# Reading a minibinder's interface with an HPt domain-containing protein

Target, an HPt domain-containing protein from a Sphingobacteriales bacterium: MDDTLYAEEVFGNFLKQTEAEIMKLDDLANTGDIHKFRAQLHKIKPTFSLVGLSNLTHESEKLLSICDTSSDFDIILSQYKLWLLLARQWIPFAGEEYQRLQTYNQRQ

Starting minibinder, 90 residues: SLESYEIYRFPGLADALREALREYREGGLSEEEALERFRARARAKVEKIIRELEEVLAESDDDDDESVESLRQMYERLVAFHEREFGDDQ

The site combines nonpolar target residues, including Y6, P46 and L50, with charged ones such as D3, K43, E97 and R100. The binder meets it with helices 1, 3 and 4 and the loop after helix 1. All structures and outcomes here are computed, not measured. Each trial applies several swaps to the parent sequence, meaning the best binder so far.

## Around target D3 and L50

Problem 1. Suppose L53F+F81Y+E85R is introduced. What happens to binding?

Solution. Predicted binding increases, and this variant becomes the parent sequence. On helix 3, F53 keeps target P46 and also reaches L50. On helix 4, Y81 adds packing against target Y6, while R85 replaces a like-charge pairing with target D3 by a salt bridge. Fuller packing and complementary charge may both contribute.

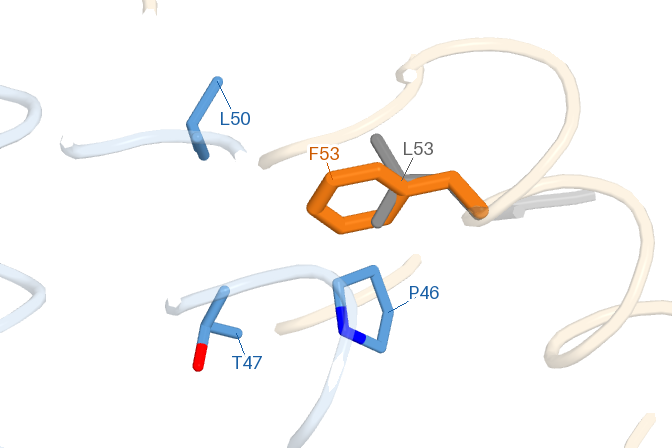
L53F beside target P46, T47 and L50, with the old side chain gray, the new one orange and target residues blue. Dashes in these pictures mark polar contacts in a single prediction; only those that persist from model to model count as bonds in the text.

Problem 2. Can I49P+L78M+R84S be regarded as beneficial for engaging the target?

Solution. No, it is predicted to be highly detrimental, and no reliable pose emerges. In the parent sequence, I49 and L78 rest on target L50, and R84 pairs with target D3. Proline may disrupt helix 3, and serine cannot form that salt bridge.

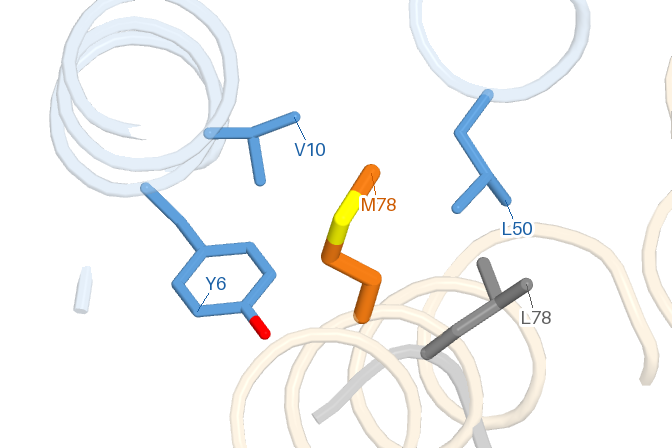
L78M with target Y6, V10 and L50.

Problem 3. How does E59D+Y81L+R85L stack up against the parent sequence?

Solution. Far behind it in predicted binding. The shorter D59 loses the hydrogen bond to target H42. Both leucines only graze target D3, giving up the ring packing and salt bridge, which suggests that hydrophobicity alone is insufficient here.

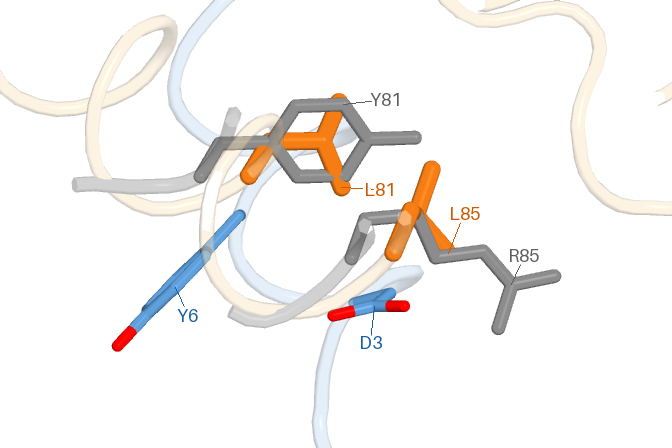
Y81L+R85L with target D3 and Y6.

Problem 4. Is F53Y+E55D+R84H deleterious to binding?

Solution. No, it is predicted to be about neutral, and the parent sequence stays. Y53 preserves aromatic packing on target P46 and L50, and position 55 remains marginal. H84 trades the salt bridge to target D3 for packing and a hydrogen bond with target M1, possibly an even exchange.

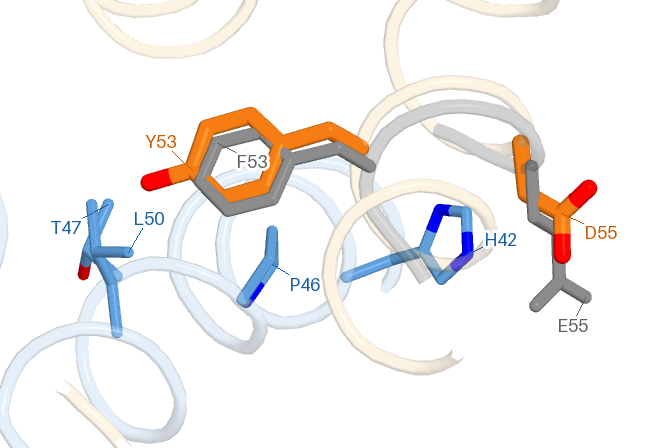
F53Y+E55D with target H42, P46, T47 and L50.

Problem 5. What happens to binding when the binder carries F10E+G12A+L78F?

Solution. Binding is expected to deteriorate sharply. Loop residue F10 lies against target Y6, A7, V10 and L50, whereas E10 scarcely reaches Y6. A carboxylate probably suits this nonpolar patch poorly. A12 adds only glancing contact, and F78 keeps target L50 but loses a backbone hydrogen bond to Y6.

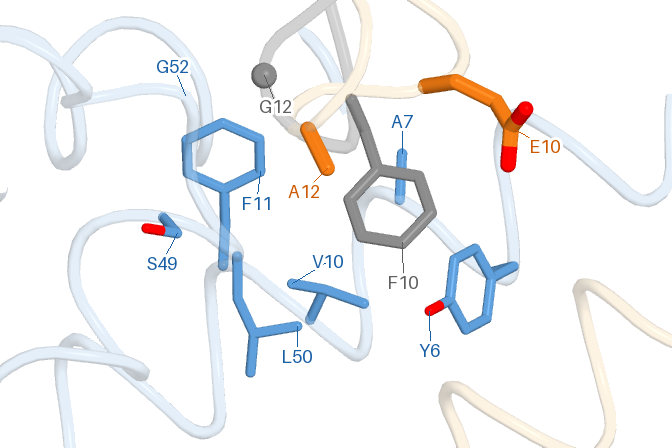
F10E+G12A with target Y6, A7, V10, L50 and their neighbors.

## Around target H42, K43 and P46

Problem 6. If V56Q+D65K+S70N is introduced, what happens to binding?

Solution. Predicted binding decreases greatly. Reversing the charge at binder position 65 removes a salt bridge to target K43. Q56 gains a hydrogen bond to target H42 but also leaves K43, and N70 touches target Q17 without the former hydrogen bond. Releasing K43 is a plausible cost.

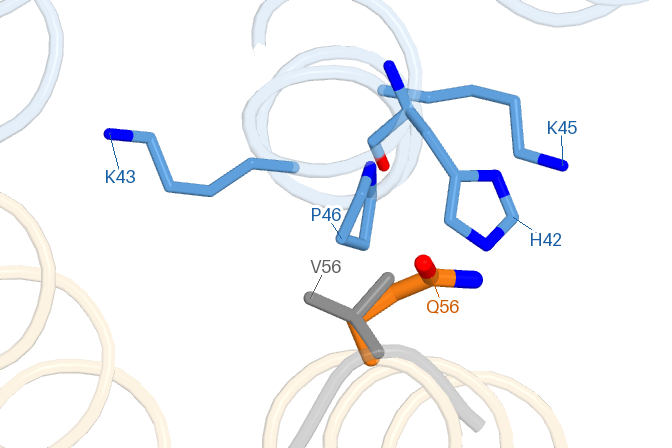
V56Q with target H42, K43, K45 and P46.

Problem 7. Does K45R+E55L+L71F benefit engagement of the target?

Solution. No, it is modelled as detrimental. R45 loses the hydrogen bond to target S54, and L55 stays peripheral. F71 adds contact with target T47, but binder M74 comes away from target L50, so the larger ring may disturb nearby packing.

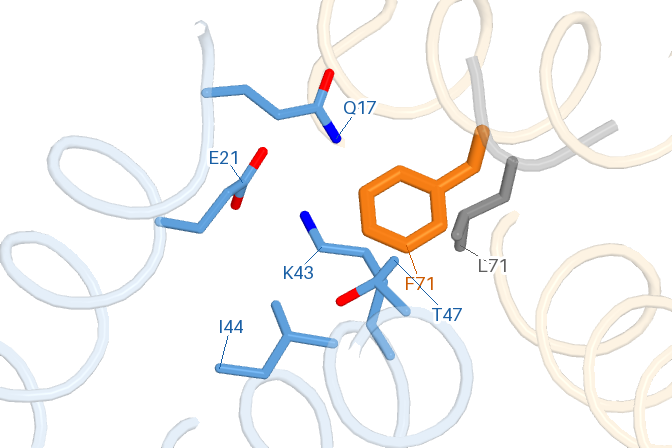
L71F with target Q17, E21, K43, I44 and T47.

Problem 8. How does E52N+E59L+D65Y compare with the parent sequence?

Solution. It falls far behind in computed binding. The binder loses hydrogen bonds from E52 to target S49 and from E59 to target H42, plus the salt bridge from D65 to target K43. Removing a like charge near target E61 apparently cannot compensate.

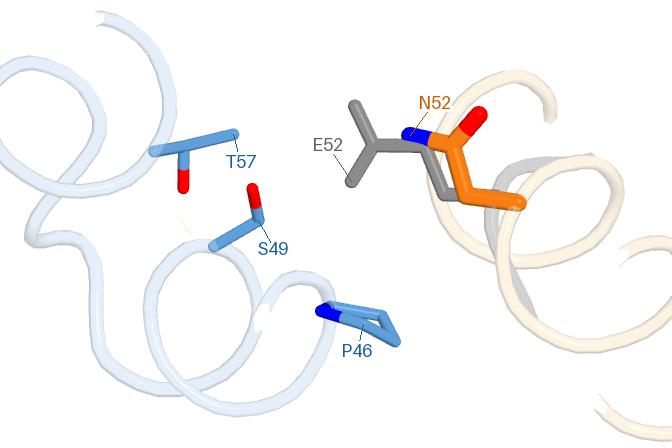
E52N with target P46, S49 and T57.

## Helix 1, its loop and neighboring contacts

Problem 9. Is Y8E+K45V+V56I deleterious to binding?

Solution. Yes, the prediction is strongly deleterious, with no dependable placement of the binder. Y8 had packed against target D3 and T4, where glutamate might be repelled. Valine cannot supply the side-chain hydrogen bonding that K45 offers near target S54. The effect of I56 cannot be separated out.

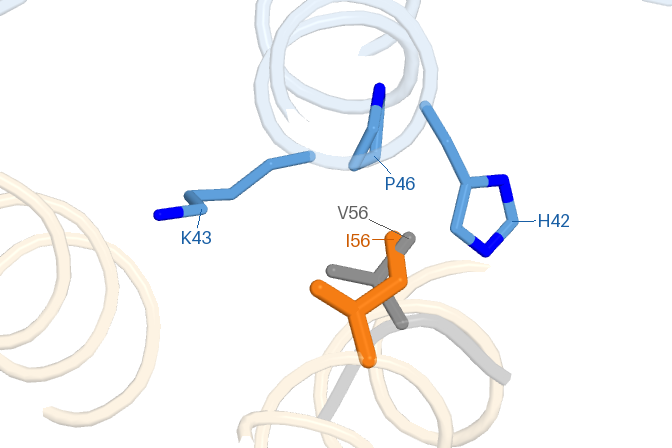
V56I with target H42, K43 and P46.

Problem 10. What happens to binding with P11I+I49V+L78Y?

Solution. Binding is predicted to deteriorate. The smaller V49 loses target L50 and only brushes S49, perhaps leaving a gap. I11 makes little contact, and Y78 retains target L50 without the backbone hydrogen bond to Y6. Elsewhere, binder I7 exchanges target R100 and Y104 for D3.

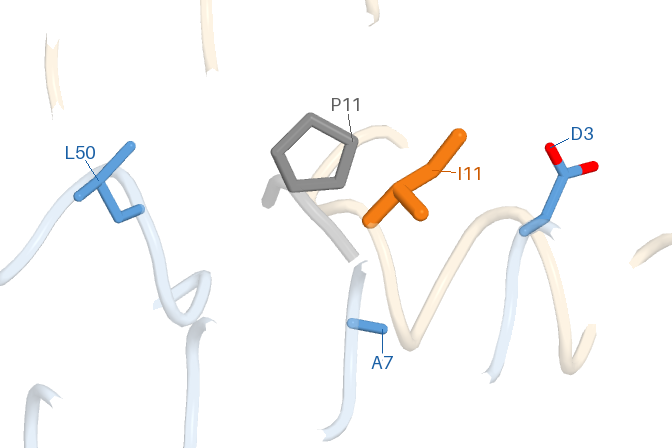
P11I with target D3, A7 and L50.

Problem 11. Suppose the binder receives R9H+E52L+E55Q. How does binding respond?

Solution. Computed binding decreases. H9 hydrogen-bonds to target E97 and R100 but lacks arginine's salt bridge to E97. L52 trades a hydrogen bond to target S49 for packing on P46, and Q55 makes no lasting contact. The new interactions seem not to repay the losses.

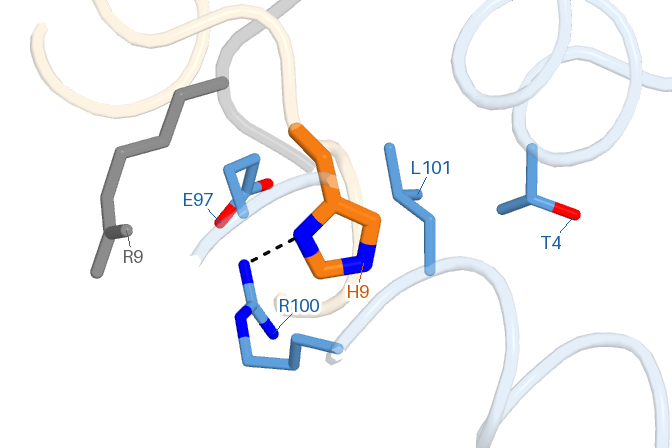
R9H with target T4, E97, R100 and L101.

## The faces of helices 3 and 4

Problem 12. Can E59I+L78T+Y81E be considered beneficial for binding?

Solution. No, it is predicted to be severely detrimental, and the pose is uncertain. These swaps replace the binder's partners for target H42, L50 and Y6. E81 would also put a negative charge near target D3, where repulsion is plausible.

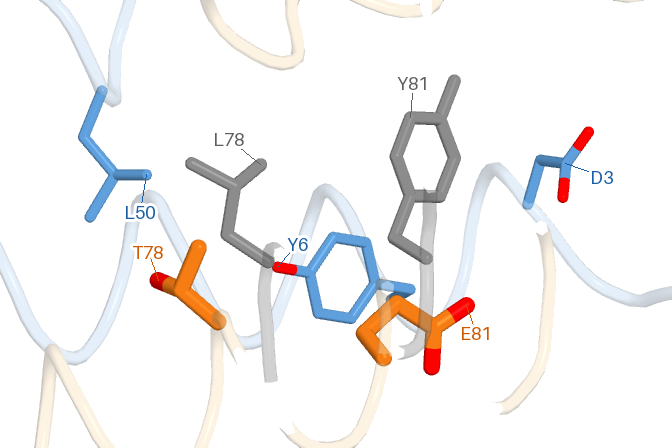
L78T+Y81E with target D3, Y6 and L50.

Problem 13. Where does F53L+Y81F+E83K stand against the parent sequence?

Solution. Behind it in predicted binding. Restoring L53 loses contact with target L50, and F81 here keeps target D3 but loses Y6. K83 has no steady partner on the target. Thinner packing is a likely explanation, though neither reversion is tested alone.

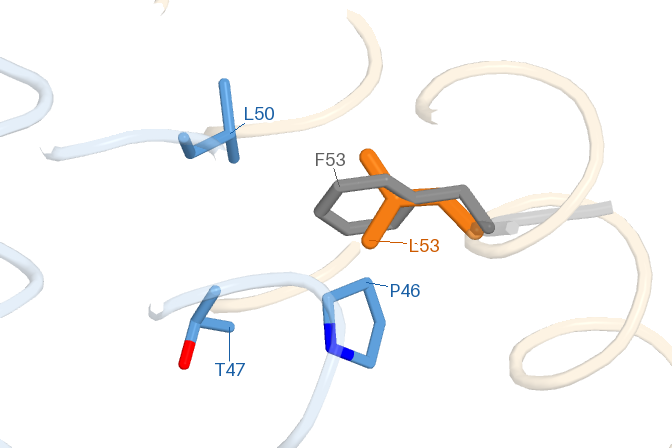
F53L with target P46, T47 and L50.

Problem 14. Is F53A+E59L+R85Q deleterious to binding?

Solution. Yes, predicted binding suffers greatly, and no trustworthy complex results. Alanine removes the ring covering target P46 and L50, leucine removes the hydrogen-bonding group facing target H42, and glutamine removes the charge facing target D3. Together these may leave too few anchors.

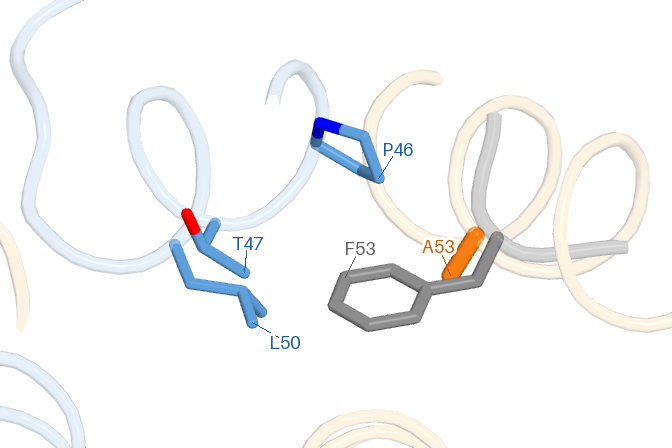
F53A with target P46, T47 and L50.

Problem 15. What happens to binding when the binder carries E52Y+E55D+Y81E?

Solution. Binding is expected to deteriorate steeply, with no reliable pose to inspect. E55D is tolerated in trial 4, which points toward the other swaps. Y81E again puts an acid by target D3, while the bulky Y52 might fit poorly by target S49.

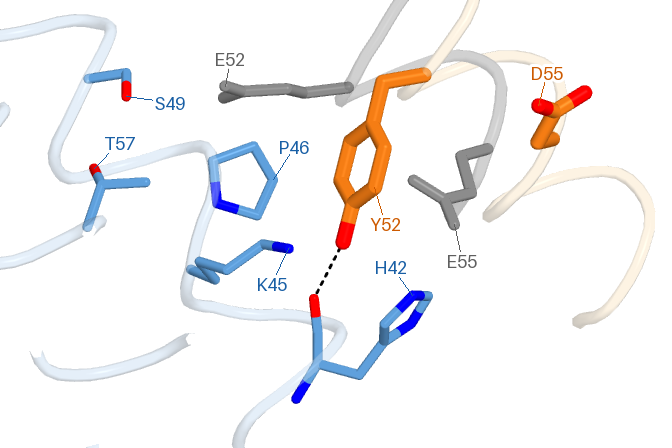
E52Y+E55D with target H42, K45, P46, S49 and T57.

Problem 16. If F53N+V56D+R77F is introduced, what happens to binding?

Solution. Predicted binding decreases sharply, and the binder cannot be placed with confidence. F53 and V56 both cover target P46 in the parent sequence, and polar replacements would probably be costly to bury. F77 also cannot keep arginine's salt bridge to target E9.

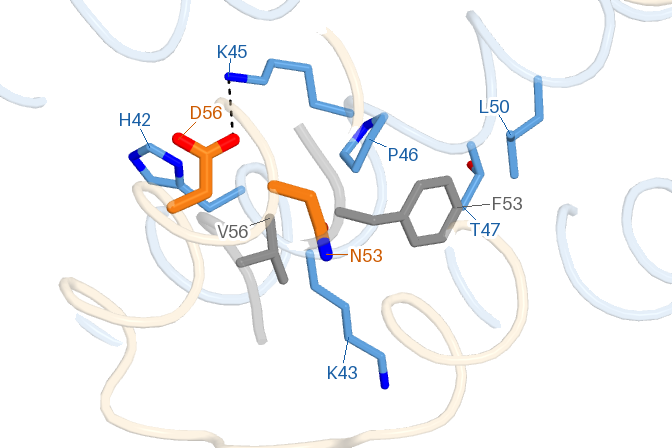
F53N+V56D with target H42, K43, P46, L50 and their neighbors.

Problem 17. Can P11A+R77L+Y81F be regarded as beneficial for engaging the target?

Solution. Yes, it is predicted to be beneficial, and it becomes the parent sequence. A11 forms a backbone-to-backbone hydrogen bond with target L50, perhaps because alanine has the amide hydrogen that proline lacks. L77 gives up a salt bridge and contact with target Y6 but packs against target E9 and V10. F81 holds both target D3 and Y6, unlike in trial 13, so its fit seems to depend on context.

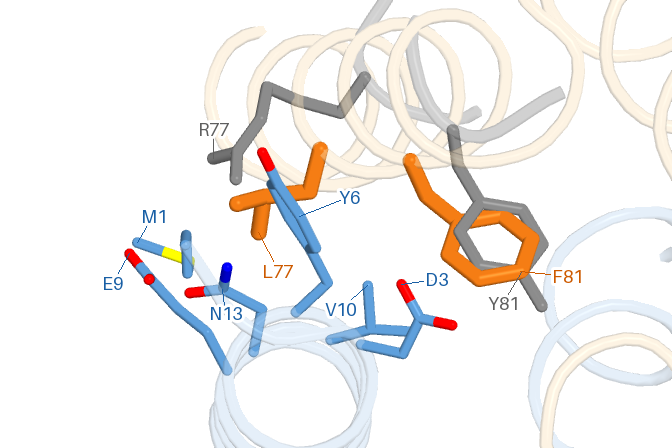
R77L+Y81F with target M1, D3, Y6, E9, V10 and N13.

Problem 18. How does E59N+L71E+L77F stack up against the parent sequence?

Solution. Far behind it in modelled binding. N59 loses target H42, and E71 brings a like charge close to target E21. Binder D63 and D64 also lose their salt bridges to target K43 and K24. These costs probably outweigh the packing that F77 adds on target Y6.

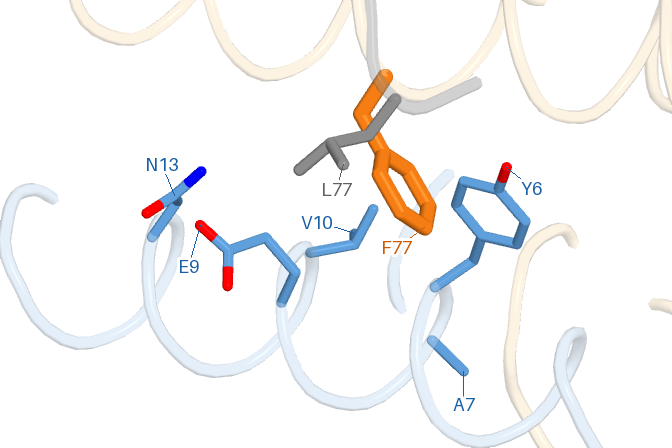
L77F with target Y6, A7, E9, V10 and N13.

## The whole interface

The best design comes from trial 17 and is predicted to bind far better than the start. It carries P11A+L53F+R77L+E85R, with position 81 back at phenylalanine.

Final sequence: SLESYEIYRFAGLADALREALREYREGGLSEEEALERFRARARAKVEKIIREFEEVLAESDDDDDESVESLRQMYELLVAFHERRFGDDQ

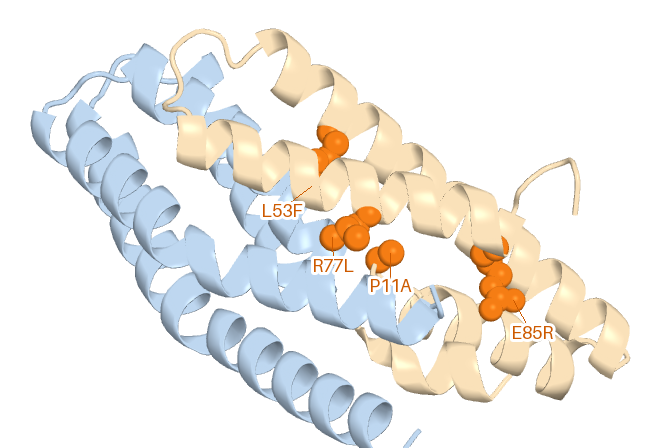
The final complex, with the target pale blue, the binder pale orange and side chains that differ from the start as orange spheres.

Because the swaps come in groups, preferences at single positions are inferences. The predictions favor nonpolar cover over target P46 and L50: an aromatic ring at binder position 53, supported by F10, I49, V56, M74 and L78. They also favor alanine at 11 for backbone bonding, leucine at 77 against target V10, and an aromatic ring at 81 beside target Y6.

Around this center, they favor complementary polar partners: R85 for target D3, R9 for target E97, E59 for target H42, and acids at binder positions 63 to 65 near target K43 and K24. They disfavor acids near target D3 or E21, small or charged replacements in the nonpolar center, proline within helix 3, and swaps that release target H42 or K43.